Q: What is the target?

A: It is the J domain of ERDJ2B, a DnaJ protein from Arabidopsis thaliana. The binder is an antibody Fv with a heavy chain (HC) and a light chain (LC).

Q: Here are the sequences, numbered sequentially along each chain.

Target: EPFGILGLEPGASDSEIKKAYRRLSIQYHPDKNPDPEANKYFVESIAKAYQALTDPLSRENFEKYG

Starting design: VH: EVQLQQSGAELVKPGASVKLSCTASGFNISSAAIHWVKQRPEKGLEWIGRINAKGGYTKYDPKFQDKATITADTSSNTAYLQLSSLTSEDTAVYYCAGRYKTMYLYWGQGTTLTVSS VL: DIQMTQSPASLSASVGETVTITCRASGNIFALLAWYQQKQGKSPQLLVYNADDLKDGVPSRFSGSGSGTQYSLKINSLQPEDFGSYYCQHSFVLPWTFGGGTKLEIK

Computed backbone of the complex, before any changes:
């Protein structure tokens, strides 16, 4: 669930989505964090949640099919 | 106030090794990632690698793995780039760049390395 | 590893013109892209980060855009101080890589 992964309520604005992603990117980015689980979480959860909410086609598909 | 101060220009002979330094002020390198970048005359920017100074974890571009060694000394707040078996292809400006609390880099002023007979 | 393809390699333009420089990534970089300006003899200077965030103090005639694998830097109404080299760089996963650069020259 992409809003929850970003720590947001459904219906959060594009601005709120970008802000959450930027904060989480700083916290979890693999260039400082050697933990493989944190790197996996960043790539597989945070970045993909951001894509799902900010790419128009991905957003449309999420809204239609979940 | 975040600054990276690099060591001075070096003139070295082929076959030698050199160790370039990059000292941070305004932040502790243990809280940062320090990246190294090569720029040959009239060439673009080439990422060499980076160190997470707290853990000593490094990652290199494959073309530099046998040329470059990146280290850090958190007690002196300094990162180092060692280049071995120098050739004329190593003549370049070398930048250190730090990532601290941002998704962008703070750049040092660069160190010019000249490899000449 | 993600490769950045930057175009054009060089560009001639006049003061007052608008120019666009593009970068394409070989894989999704999730908007983690920076644009740098480099004047001859100086270190790179940040213009834009996170694809579309303008660094404080950078003139508003600079703007970044893009998502996924396609990104652009637009410079409206070129000024004399805008001539120099421009580089994109992704900051997604390691290794970080740069685009090949664009030399912007005054016509």

Where is the site?

A: It spans a helical face of the target, including K18, Y21, R22, I26, F42 and V43, and a loop carrying H29, P30, D31 and P34. All structures and outcomes here come from prediction, with no binding measured.

Q: Does LC F92A make the antibody a weaker binder?

A: Yes, it is predicted to be weaker. In CDR-L3, F92 rests against target F42 and V43, and its backbone hydrogen-bonds to H29. The variant cannot be placed reliably; alanine probably leaves that hydrophobic patch uncovered.

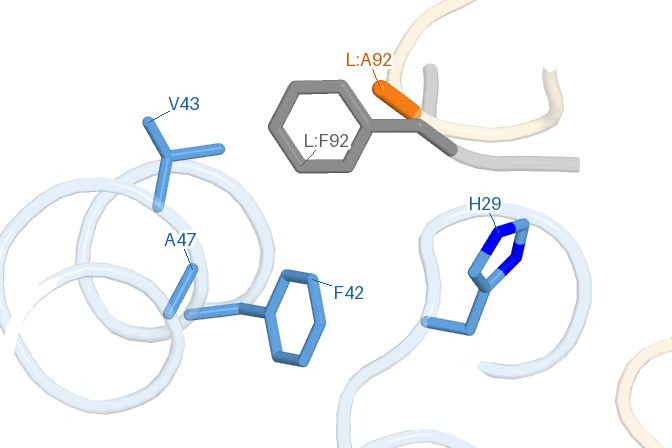
LC F92A near target H29, F42, V43 and A47, with the old side chain gray, the new orange and target residues blue. Only one of the repeated predictions is pictured each time, with dashes for its possible hydrogen bonds; the text follows the consensus of the predictions, so the two can differ.

Q: Gain, loss or no change from HC N52L?

A: A predicted loss. N52, in CDR-H2, touches target K32 and hydrogen-bonds to its backbone. Leucine's side chain cannot make that bond, and no dependable pose shows what it does instead.

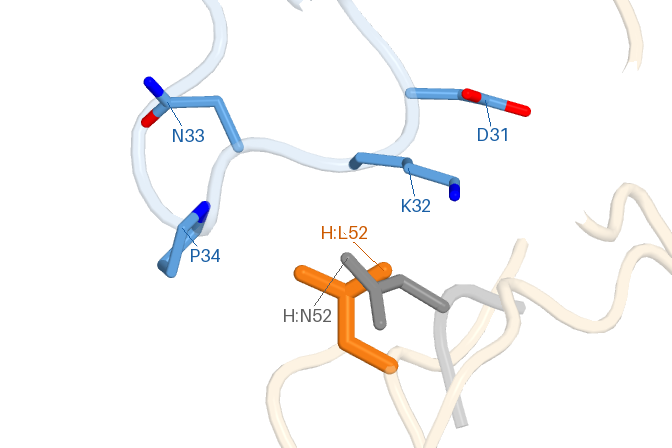
HC N52L beside target D31, K32, N33 and P34.

Q: Is the LC V93I variant stronger or weaker than the parent?

A: Weaker, by prediction. V93, in CDR-L3, only grazes target V43. The variant's placement is uncertain, and so slight a contact does not explain the loss.

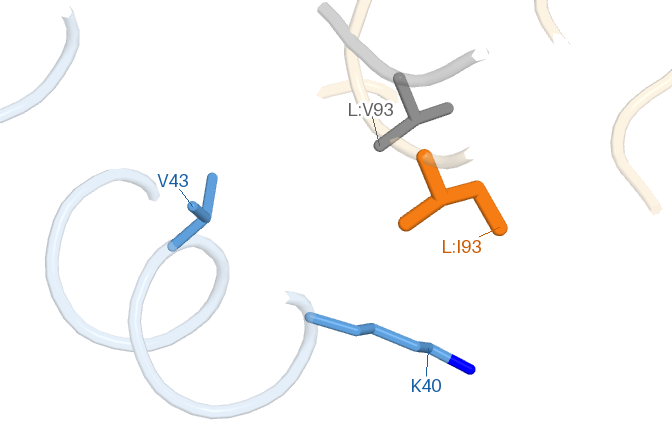
LC V93I near target K40 and V43.

Q: Explain what LC L32I does to binding.

A: It is predicted to impair it. L32, in CDR-L1, lies against target Y21 and F42. Isoleucine branches closer to the backbone and may fit poorly in this parent, though no trustworthy pose confirms that.

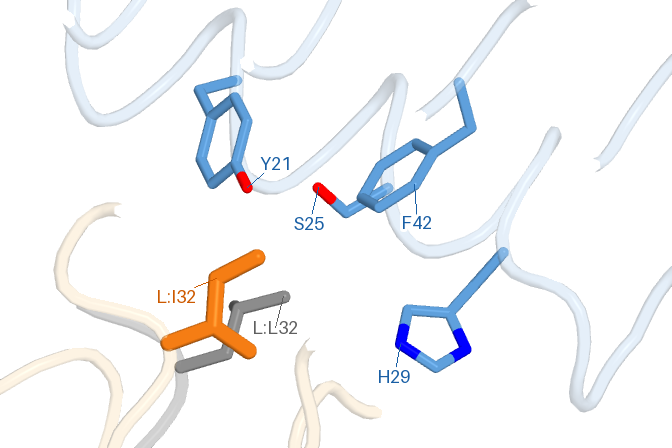
LC L32I with target Y21, S25, H29 and F42.

Q: Should HC N52L and LC L32I together bind worse than the parent?

A: Yes, worse is the prediction. The pair alters the contacts with target K32, Y21 and F42 at once, and the complex remains unresolved. Neither mutation rescues the other.

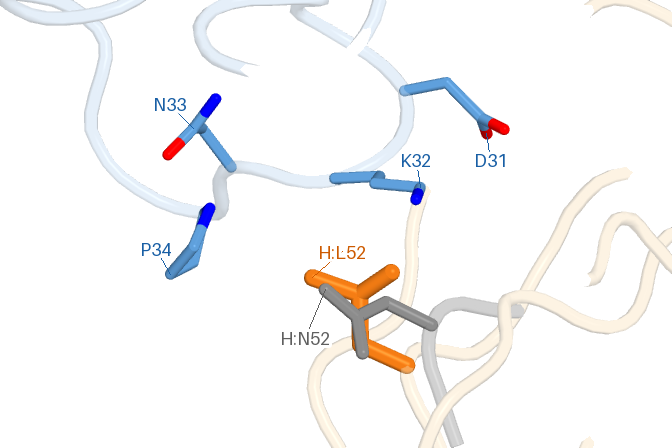
HC N52L, from the double variant, near target D31, K32 and P34.

Q: Is HC N52Q predicted to strengthen or weaken binding?

A: To weaken it. Glutamine keeps the amide but adds a carbon, perhaps overshooting the target's K32 backbone. The modelled pose is too uncertain to tell.

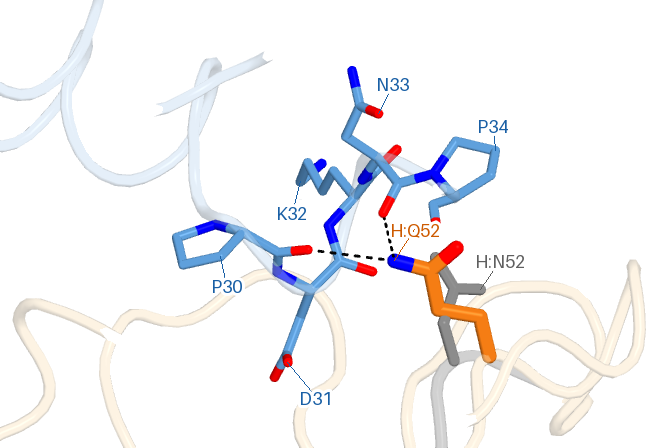
HC N52Q beside the target loop from P30 to P34.

Q: Do HC N52L and LC W96F together make a weaker binder?

A: No, a stronger one in the prediction, and this becomes the parent. HC L52 trades the K32 bond for packing against target D31 and P34. In CDR-L3, the smaller F96 meets H29 and P30, where tryptophan met H29 and D31.

HC R50 gains a salt bridge to D31 while losing its packing and backbone bond there, and HC S31 loses its bond to K32. The target loop seems to settle differently, perhaps letting leucine fit. N52L alone fares worse, but W96F is untested alone, so the credit stays with the pair.

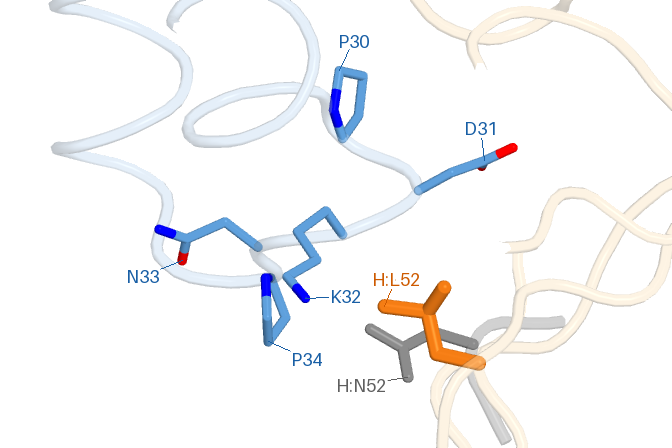
HC N52L, from the variant with LC W96F, near target P30, D31, K32 and P34.

Q: Gain, loss or no change from HC A33S?

A: A computed loss. A33, in CDR-H1, touches target D31; serine keeps that contact and adds a hydrogen bond. D31 already has polar partners, so another may not repay the cost of burying a hydroxyl.

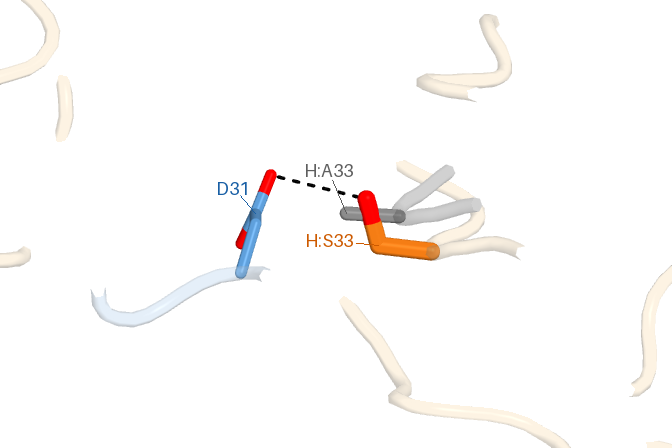
HC A33S next to target D31.

Q: Is the HC L52E variant stronger or weaker than the parent?

A: Much weaker, as modelled, with no reliable pose. Leucine sits against target D31 and P34. Glutamate would bring a negative charge beside D31, which probably repels it.

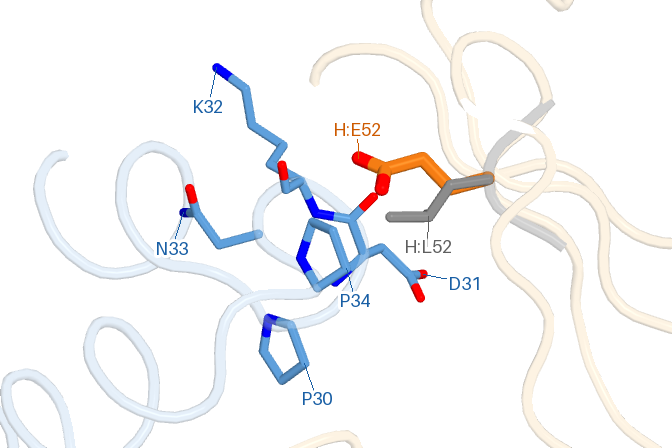
HC L52E with target P30, D31, K32 and P34.

Q: Explain what LC L32I does in the current parent.

A: Here it enhances predicted binding and is carried forward. Both leucine and isoleucine touch target F42, so the contacts do not explain the gain. The same mutation hurts the starting design, which suggests that its value depends on the HC L52 and LC F96 background.

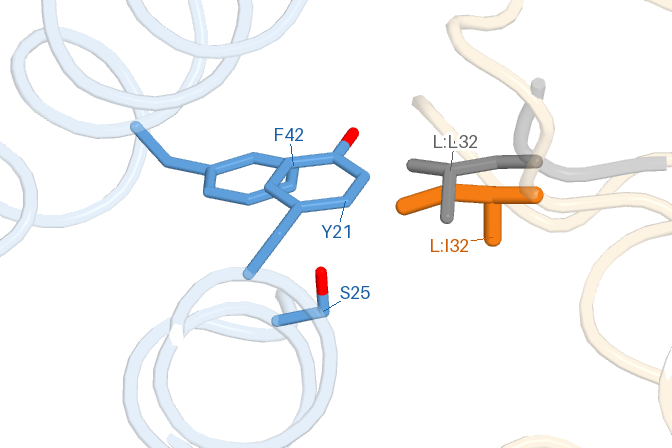
LC L32I near target Y21, S25 and F42.

Q: Should LC F30Y with LC D53E bind worse than the parent?

A: Yes, it is expected to bind far worse. F30, in CDR-L1, lies across target A47, K48 and Q51, with a backbone hydrogen bond to Y21. D53, in CDR-L2, forms a salt bridge with R22. One mutation adds a hydroxyl and the other lengthens an acid; with no credible pose, this variant cannot separate their effects.

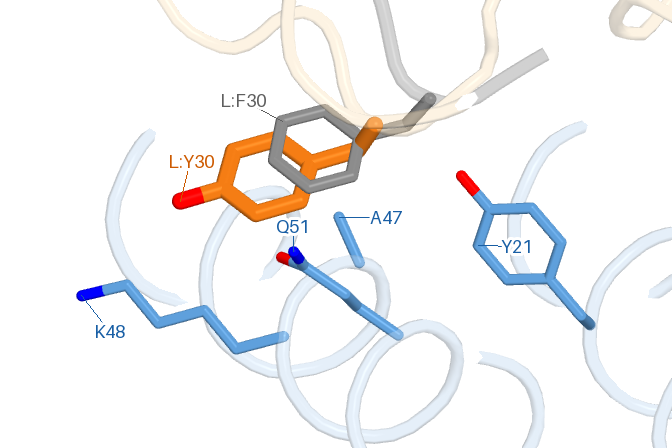
LC F30Y among target Y21, A47, K48 and Q51.

Q: Are HC R99V and LC N50I together predicted to strengthen or weaken binding?

A: To weaken it. R99, in CDR-H3, contacts target H29 and forms a salt bridge with D31, whereas valine hardly reaches D31. In CDR-L2, I50 presses on R22, which asparagine only brushes. LC I32 gains contact with Y21, but LC D52 loses its bridge to R22. The lost charge pairs plausibly outweigh the new packing, though neither mutation is isolated.

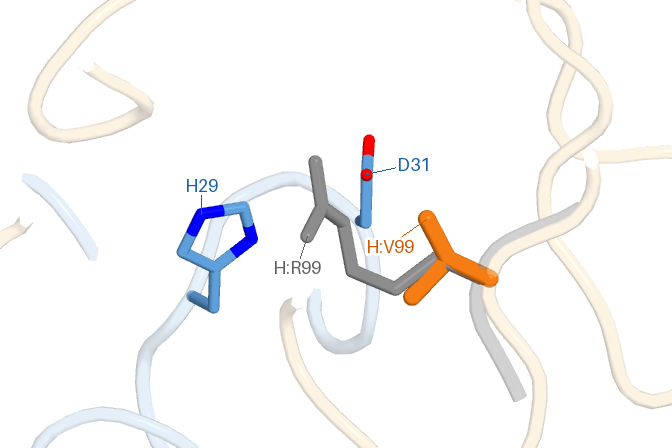
HC R99V beside target H29 and D31.

Q: Does LC L94K make a weaker binder?

A: Yes, a far weaker one by prediction. L94, in CDR-L3, rests on target P30, which lysine scarcely touches. LC F92 also loses contact with A47, although LC D53 gains a bridge to K18. Proline's nonpolar ring likely suits a hydrophobic neighbor better than a charged one.

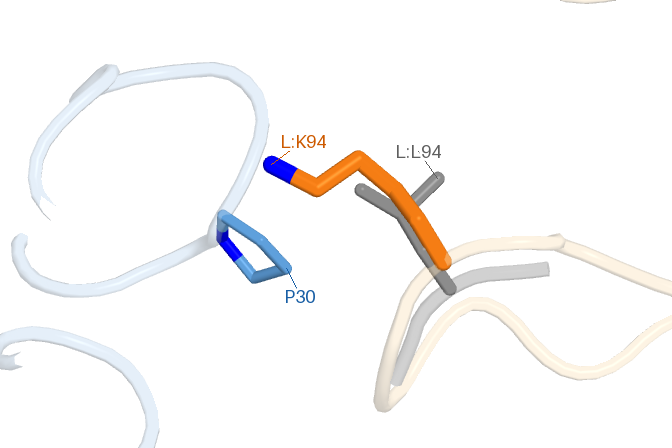
LC L94K near target P30.

Q: Gain, loss or no change from HC K101E?

A: A predicted gain, giving a new parent. Either residue at this CDR-H3 position makes only glancing contact with target I26, so contacts offer no explanation. The charge reversal may suit the basic helix bearing K18 and R22 from a distance.

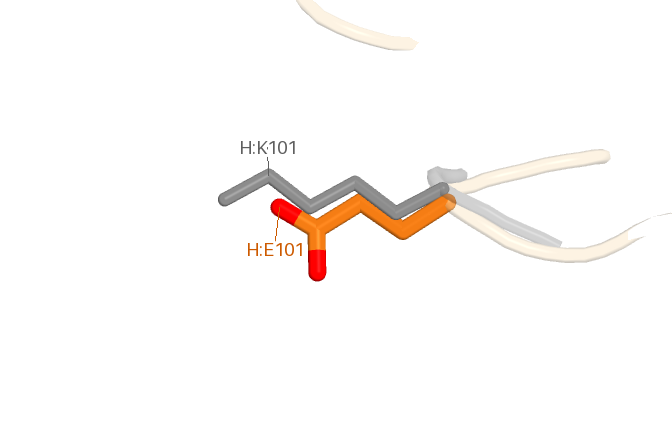
HC K101E, with no target residue close enough to be drawn.

Q: Is the LC S91L variant stronger or weaker than the parent?

A: It is modelled as weaker. This CDR-L3 position keeps its backbone hydrogen bond to target H29, but HC R99 loses contact with that histidine. The larger side chain may crowd its neighbors.

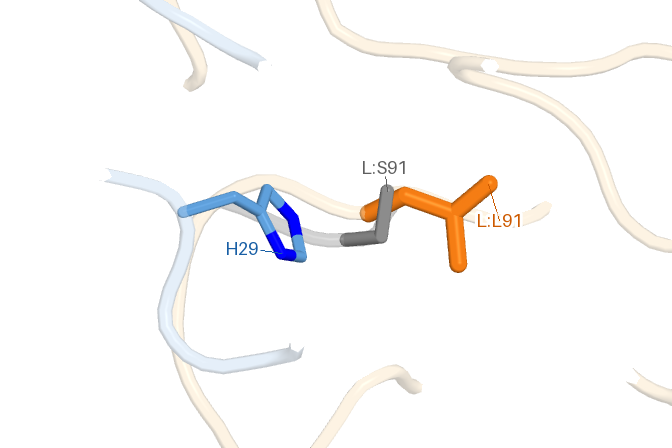
LC S91L beside target H29.

Q: Explain what LC D53E does on its own.

A: It leaves predicted binding about unchanged, and the parent stays. Aspartate bridges target K18 and R22; glutamate bridges only R22 but also packs against it. This tolerance points toward LC F30Y as the trouble in the earlier pair, although the parents differ.

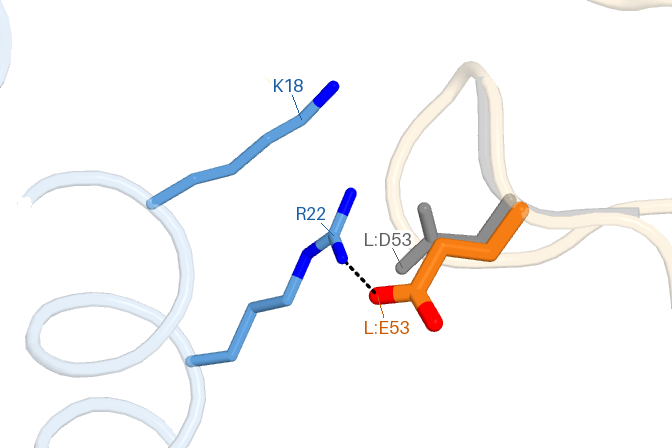
LC D53E with target K18 and R22.

Q: Should LC S91K bind worse than the parent?

A: Yes, far worse in the prediction. The backbone bond to target H29 survives and LC L94 gains contact with P30, but HC R99 and HC M103 both lose H29, and M103 also loses S25. As with leucine, bulk seems disruptive here, and a positive charge may add to the damage.

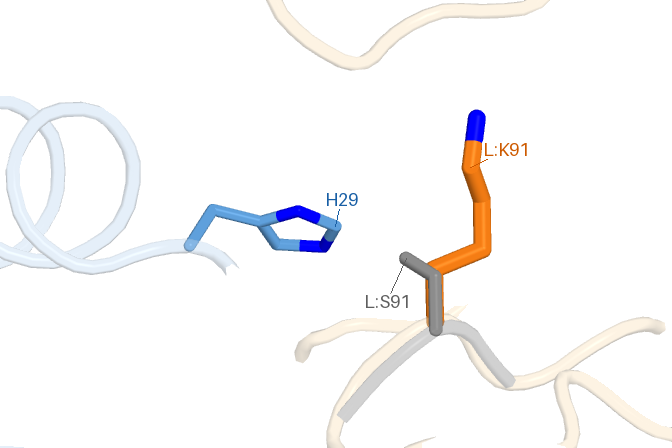
LC S91K beside target H29.

Q: Which design is best overall?

A: The one carrying HC N52L, HC K101E, LC L32I and LC W96F. Its predicted binding is far better than the starting design's, with moderate confidence in the interface.

Final design: VH: EVQLQQSGAELVKPGASVKLSCTASGFNISSAAIHWVKQRPEKGLEWIGRILAKGGYTKYDPKFQDKATITADTSSNTAYLQLSSLTSEDTAVYYCAGRYETMYLYWGQGTTLTVSS VL: DIQMTQSPASLSASVGETVTITCRASGNIFAILAWYQQKQGKSPQLLVYNADDLKDGVPSRFSGSGSGTQYSLKINSLQPEDFGSYYCQHSFVLPFTFGGGTKLEIK

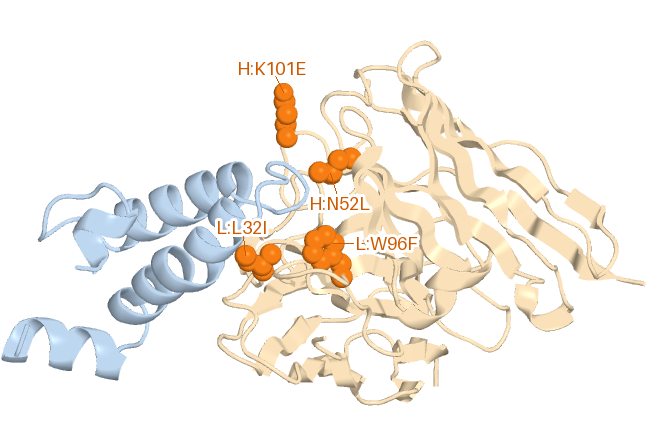
The final complex, with the target pale blue, the binder pale orange and the side chains that differ from the start as orange spheres.

Q: What does this target want from a binder?

A: The predictions favor polar and positive partners around target D31, supplied by HC H35, R50 and R99, with a small, nonpolar HC A33 alongside. The rest of that loop takes hydrophobic cover from HC L52 and LC F96, favored as a pair, and from HC Y57 and M103. LC S91 is best kept small, bonding to H29 through its backbone.

On the helices, the favored design sets aromatic LC F30 and F92 against the stretch from target F42 to Q51, with LC I32 on F42 once the loop pair is present. Acidic LC D52 and D53 meet K18 and R22, and glutamate is preferred to lysine at HC 101.

The predictions argue against an acid at HC 52, lysine at LC 94, bulk at LC 91, and shrinking LC F92. They also caution that an added hydrogen bond need not help, and that a mutation's effect can reverse with its background.